# Minibinder substitutions against a Mutator family transposase

The target was a Mutator family transposase from a Brevibacterium species, possibly a single domain of that protein.

Target sequence: MIMLDGTYFNGWCVLIAYTGTHVIDWQWCDQEKNASWTALISRIPAPVAAIVDGNGPLTTTIKRLWPTTRI

Starting binder sequence: SRARKRELLSIIRQIRAVVRRKARSAASPEERRYLRLFDDGMALMEDYVRRTDFSDPRYYRMLAALLAHMLELARAGRIAAEQFSGFRGLQ

Here is the predicted structure of the unmutated complex.
Amino acid sequence: MIMLDGTYFNGWCVLIAYTGTHVIDWQWCDQEKNASWTALISRIPAPVAAIVDGNGPLTTTIKRLWPTTRI
Amino acid sequence: SRARKRELLSIIRQIRAVVRRKARSAASPEERRYLRLFDDGMALMEDYVRRTDFSDPRYYRMLAALLAHMLELARAGRIAAEQFSGFRGLQ
């Protein structure tokens, strides 16, 4: 199971993939967009399940790149 | 919360020290550019941490995990250009 979240630091954004205890990977970006999530997610093997917390652009990207992953 | 903030700031400062040292000895202009950009990001994160309340342990733990991971990568020389792909003019 992977948790995916974005956080902002004065207009810069970091996209984070983590297990709840350990960071898997991360991505600098200007905004949480499909392209930014694509850059991060394309580097990560598809998990069985992902937690996205109601994020529409992220959900769309997951369905495209990780078609078998449960959301 | 004061101890949590102090710990996070300490990790950020360690990251910045490593990154600045590696940027001074970088093998290519591209490597130097993304290392300096990474340091700029750490400066923003440092300011953020100074202003932020860490009474929520879940948010604190996530940020601590991220910073610990970044420090490990920085020390290992494994800060990769792909994590800056499409960000602020980097490829």

All structures and effects on binding here were computed, not measured, and each outcome reflects how a prediction model judged the interface.

## L73K/E82S

L73K/E82S gave a large predicted gain over the starting binder and became the running best. In binder helix 3, K73 kept leucine's packing on the target's W26 and added a salt bridge to its D25, a pairing suited to lysine's long, positively tipped chain. Binder loop residue S82 lost glutamate's packing on target R43 but kept the backbone hydrogen bond and added one to target Q27. The binder's H69 also gained hydrogen bonds to target I24 and W26. Neither substitution was tested alone.

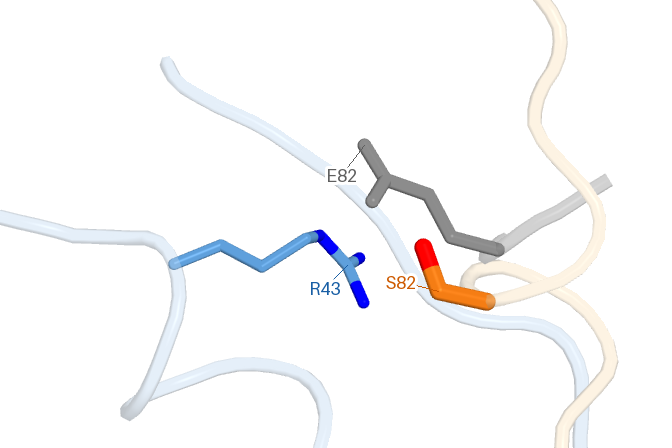
E82S beside target R43, with the old side chain gray, the new one orange and target residues blue. Only one of the repeated predictions is pictured each time, with dashes for its possible hydrogen bonds; only those that persist from model to model count as bonds in the text.

## F38V/L44N/S82Q

F38V/L44N/S82Q scored far below the running best and was dropped. In binder helix 2, F38 had packed on the target's W26 and W28, whereas the short valine made no steady contact. N44 stayed on target W12 and added a backbone hydrogen bond to N10, while Q82 lost the bond to target R43. Uncovering the tryptophans is a plausible cause, though the other substitutions may have contributed.

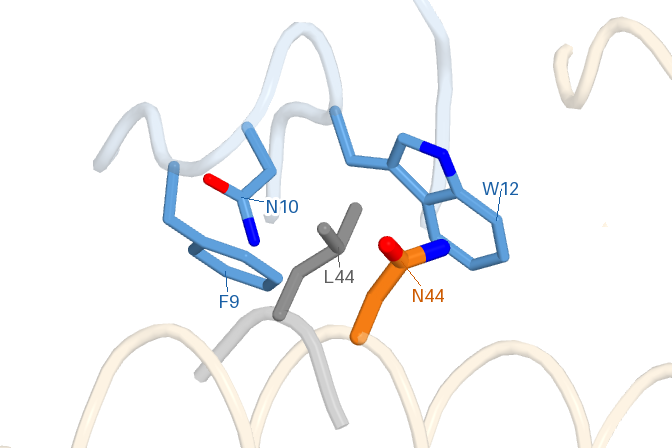
L44N with target F9, N10 and W12.

## L44Y/L66F

L44Y/L66F was strongly disfavored by the calculation. The binder's L44 had rested on target W12, and its L66, in helix 3, on target V14, I16 and W26. The variant could not be placed on the target with confidence, so crowding by the larger rings is only a guess.

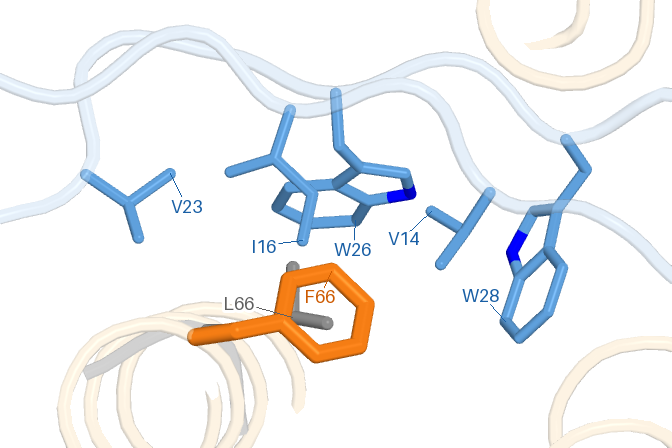
L66F with target V14, I16, V23, W26 and W28.

## F87Y

F87Y produced a predicted loss. In the binder's C-terminal loop, F87 had packed against target W12, W28, C29 and D30. Tyrosine hydrogen-bonded to W12 but left W28, and the neighboring binder residue R88 came off W12. The new polar contact apparently did not repay the lost packing.

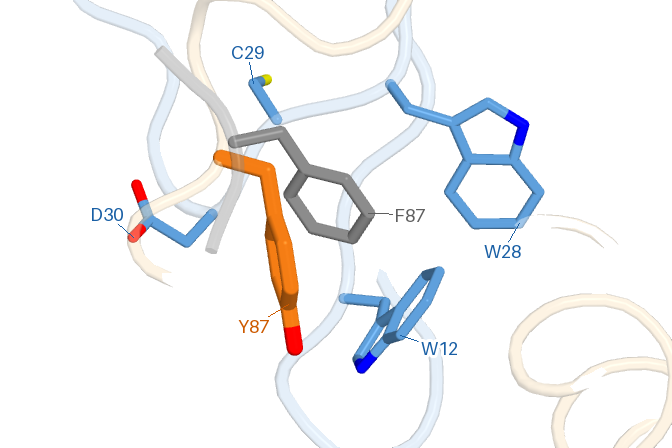
F87Y with target W12, W28, C29 and D30.

## L44F

L44F scored below the running best. Leucine had touched only the target's W12, and phenylalanine reached F9 and N10 as well. The contacts do not explain the loss, but they show that touching more of the target need not improve a prediction.

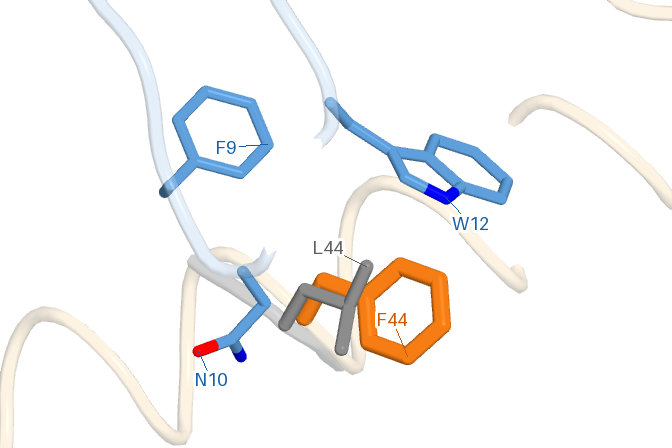
L44F with target F9, N10 and W12.

## R88N

R88N was predicted to bind more weakly. The binder's loop arginine had lain against target W12 and made a backbone hydrogen bond to D30, while asparagine merely grazed target D30 and K33. Arginine's long chain and flat charged group suit a tryptophan face, and asparagine was probably too short to replace them.

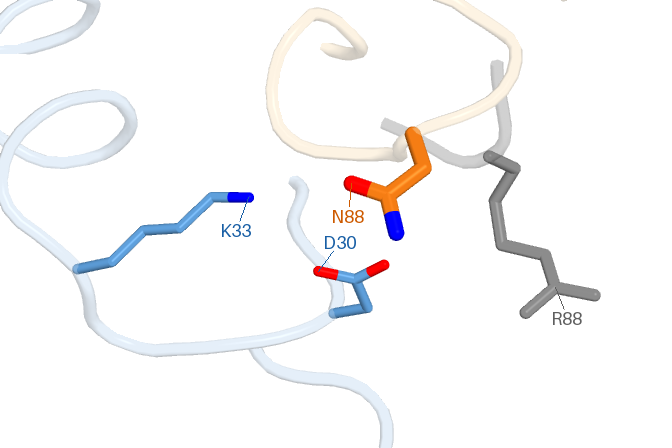
R88N with target D30 and K33, the old binder laid onto the new pose.

## D40G/Y48N/L63F

D40G/Y48N/L63F was disfavored by the calculation. In binder helix 2, glycine gave up most of D40's contact with target W12, and N48 still met target F9 but without an aromatic ring. In helix 3, F63 lost leucine's steady contact with F9. Thinner cover on both target aromatics may explain the result, and glycine can also destabilize a helix.

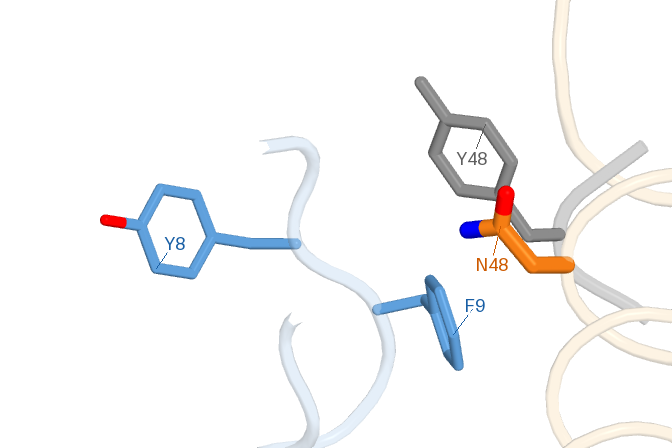
Y48N with target Y8 and F9.

## I79V/F87M

I79V/F87M came out as a predicted loss. Both binder loop positions kept their target partners: W26 for V79, and W12, W28, C29 and D30 for M87. Elsewhere, the binder's F38 slipped off target W28 and its R88 off W12, although binder G86 gained a backbone hydrogen bond to target D30. The cost may lie in these indirect shifts.

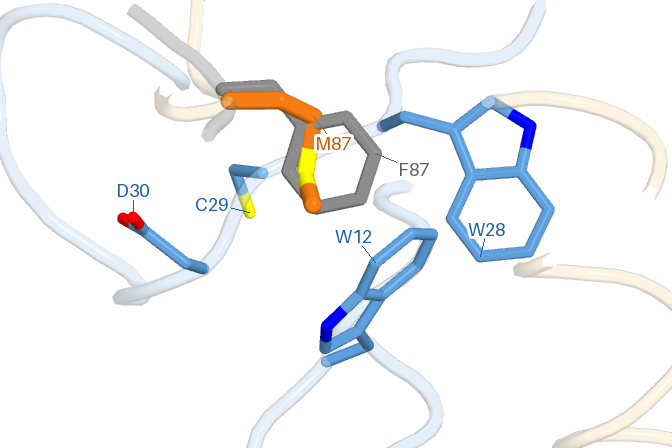
F87M with target W12, W28, C29 and D30.

## M70V/F84L

M70V/F84L scored far below the running best. From binder helix 3, M70 had spanned target V14, W26 and W28, but valine reached only W26. Loop residue L84 stayed on W28, as phenylalanine had. Other helix 3 contacts with the target fell away, and binder R88 came near the like-charged target K33. Shrinking both side chains probably left the hydrophobic interface underfilled.

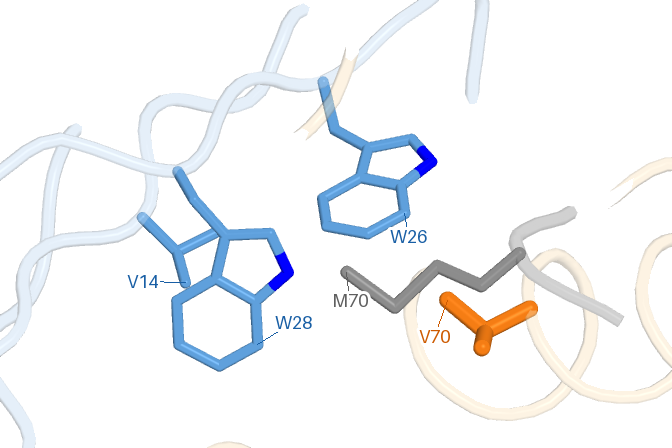
M70V with target V14, W26 and W28.

## R51E/L66I

R51E/L66I was predicted to bind more weakly. Glutamate in binder helix 2 lost arginine's hydrogen bond to target N10. Of the target's V14, I16 and W26, all touched by L66, isoleucine retained only I16. Branching close to the backbone may have shortened its reach, though either substitution could account for the loss.

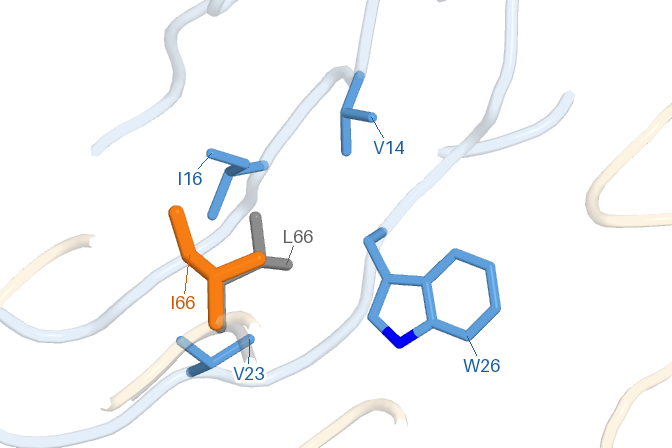
L66I with target V14, I16, V23 and W26.

## M45I

M45I brought a predicted gain and was carried forward in the running best. Methionine in binder helix 2 had packed on target F9, and isoleucine met both F9 and W28, although binder M70 left target V14. A compact, less flexible hydrophobic side chain seems to fit well between these aromatics.

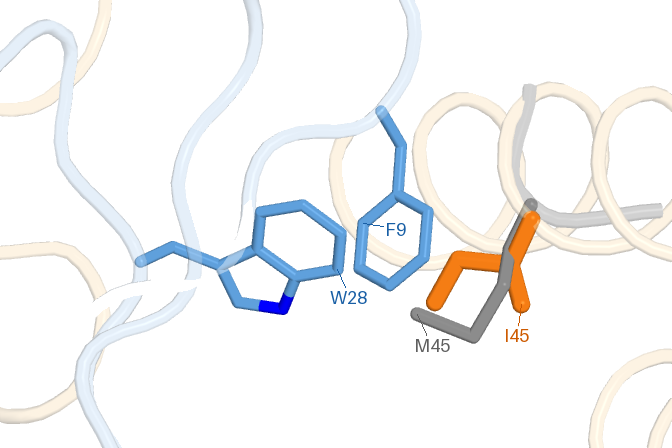
M45I with target F9 and W28.

## H69D/Q83H/F87L

H69D/Q83H/F87L scored about level with the running best and was not kept. Binder D69 preserved histidine's hydrogen bond to target W26, but lost the one to I24 and sat near the like-charged D25. Binder K73 traded its D25 salt bridge for a bond to the target's I24 backbone. In the binder loop, H83 kept glutamine's bonds to target D25, Q27 and W28, and L87 kept all of phenylalanine's partners. Gains and losses may have canceled.

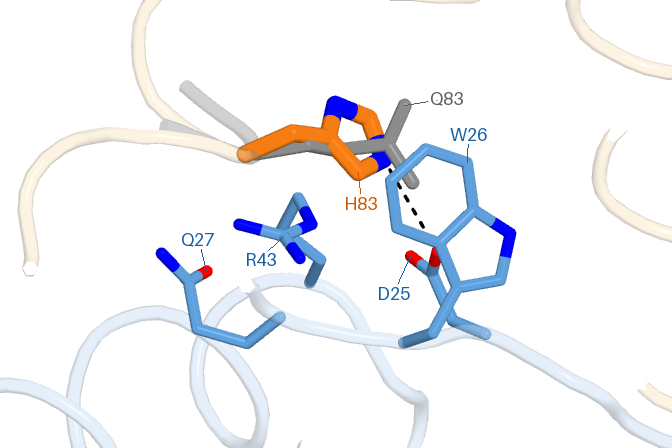
Q83H with target D25, W26, Q27 and R43.

## F38H/L44V/H69D

F38H/L44V/H69D was favored by the calculation and became the running best. Binder H38 kept a ring against target W26 and W28 and added a hydrogen bond to W28, which phenylalanine's side chain cannot make. V44 touched target F9 as well as W12, and binder D47 gained a bond to target N10. D69 held on to target V23 and W26, while binder K73 again exchanged its salt bridge for the target's I24 backbone. The helix 2 changes are appealing explanations, but none was isolated.

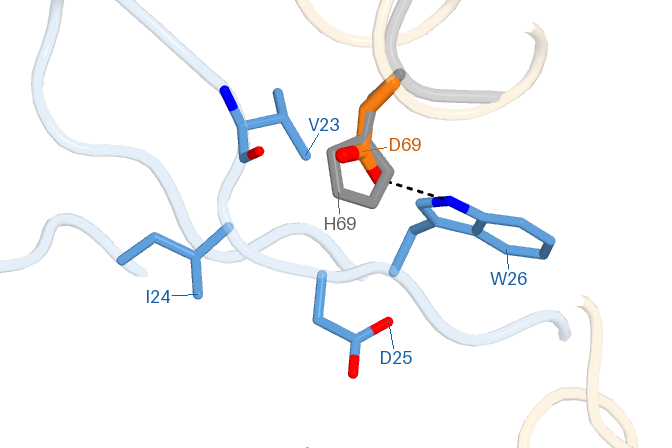
H69D with target V23, I24, D25 and W26.

## A65L/I79M/Q83K

A65L/I79M/Q83K led to a predicted loss. Binder position 65, in helix 3, shifted from target H22 to T21, and M79 packed on target W26, which isoleucine had only brushed. K83 turned glutamine's hydrogen bond with target D25 into a salt bridge but brought positive charge near target R43. That repulsion may have contributed, along with lost contacts to the target's F9, N10 and Y18.

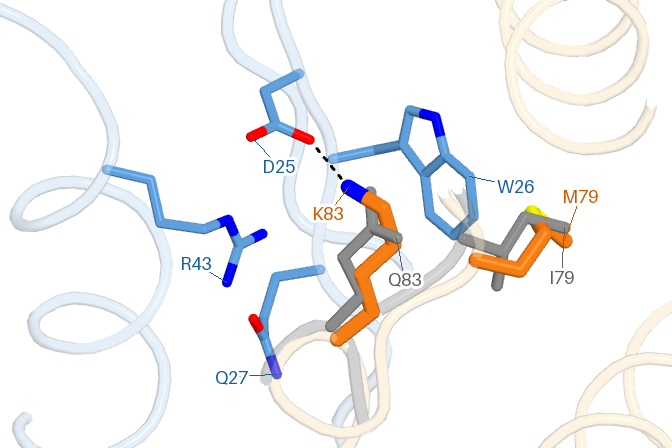
Q83K and I79M with target D25, W26, Q27 and R43.

## D40H/L66F

D40H/L66F was predicted to bind far more weakly. Binder H40 packed on target W12, as aspartate had. F66 kept leucine's contacts with target F9, V14, I16 and W26 but lost V23, and binder D69 stopped packing on W26. Both variants containing L66F suffered large predicted losses, suggesting that the ring fits poorly here, although it was never tested alone.

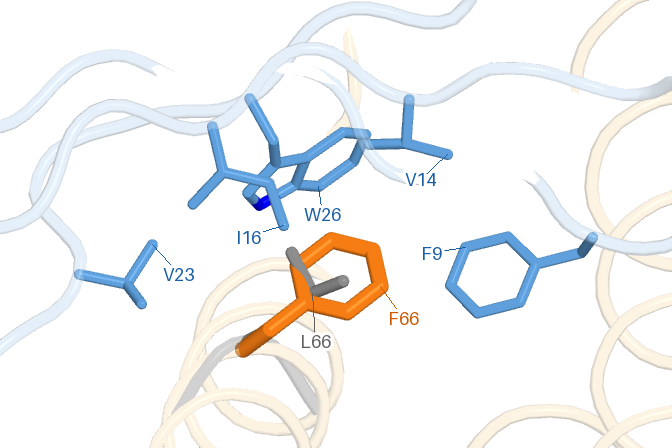
L66F with target F9, V14, I16, V23 and W26.

## D47K/F84W/G86S

D47K/F84W/G86S scored below the running best. Lysine in binder helix 2 gave up aspartate's hydrogen bond to target N10. In the binder loop, W84 extended from target W28 onto W12, and S86 met target S36 where glycine had skimmed D30. The binder's D40 and R88 both left W12, so the larger ring may have displaced useful contacts.

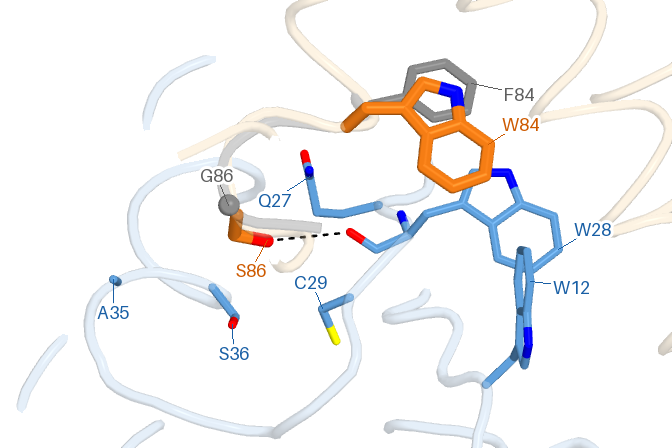
F84W and G86S with target W12, Q27, W28, C29, A35 and S36.

## H38I

H38I caused a large predicted loss. Isoleucine made no steady target contact, forfeiting histidine's packing on target W26 and W28 and its hydrogen bond to W28. Together with the earlier valine variant, this suggests that binder position 38 needs a ring's shape and reach more than hydrophobicity alone.

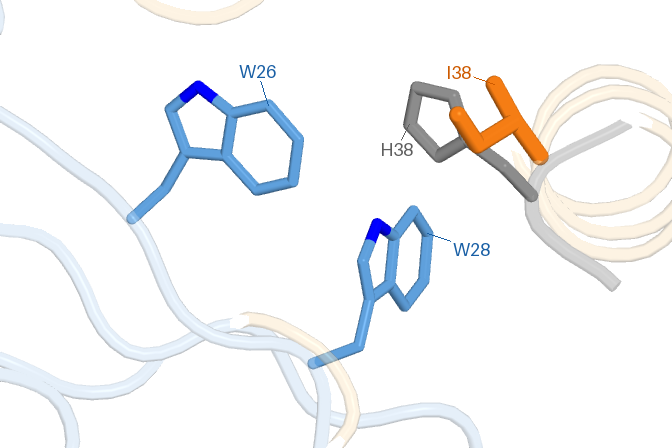
H38I with target W26 and W28.

## The resulting design

The best design overall carried F38H/L44V/M45I/H69D/L73K/E82S. It scored far above the starting binder, with a confidently predicted interface.

Final binder sequence: SRARKRELLSIIRQIRAVVRRKARSAASPEERRYLRLHDDGMAVIEDYVRRTDFSDPRYYRMLAALLADMLEKARAGRIAASQFSGFRGLQ

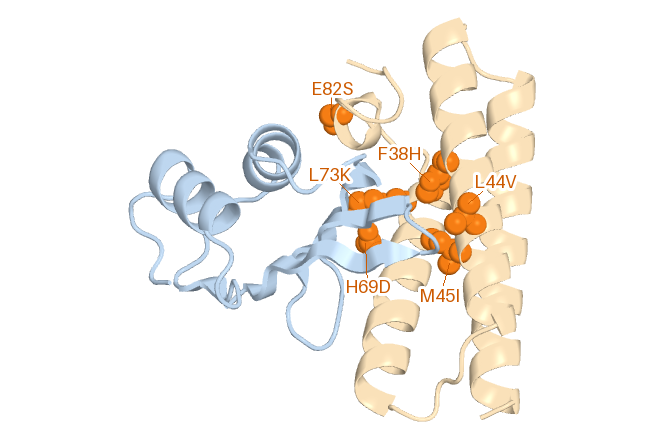
The whole final complex, with the target pale blue, the binder pale orange and side chains that differ from the start as orange spheres.

## What the predictions favor

The modelled interface centered on the target's strand aromatics F9, W12, W26 and W28, and the predictions favored keeping them covered. On the binder, that meant a ring at 38, histidine in the best design, and compact hydrophobic residues at 44 and 45. It also meant leucine at 66, reaching target V14 and I16, and a long methionine at 70. In the binder loop, F84 covered target W28, F87 supplied nonpolar bulk across target W12 and W28, and R88 lay along W12.

Polar contacts lined this patch in the favored design. Binder D47 bonded to target N10, D69 to target W26 and K73 to the target's I24 backbone. Binder S82 and Q83 made backbone bonds to the target strand at Q27 and W28, with Q83 also reaching target D25.

The predictions argued most directly against isoleucine at binder position 38, phenylalanine at 44, tyrosine at 87 and asparagine at 88. Combined variants also cautioned against a ring or isoleucine at 66, a short side chain at 70 and positive charge near target R43. An added contact or salt bridge often failed to bring a predicted gain when existing packing was lost.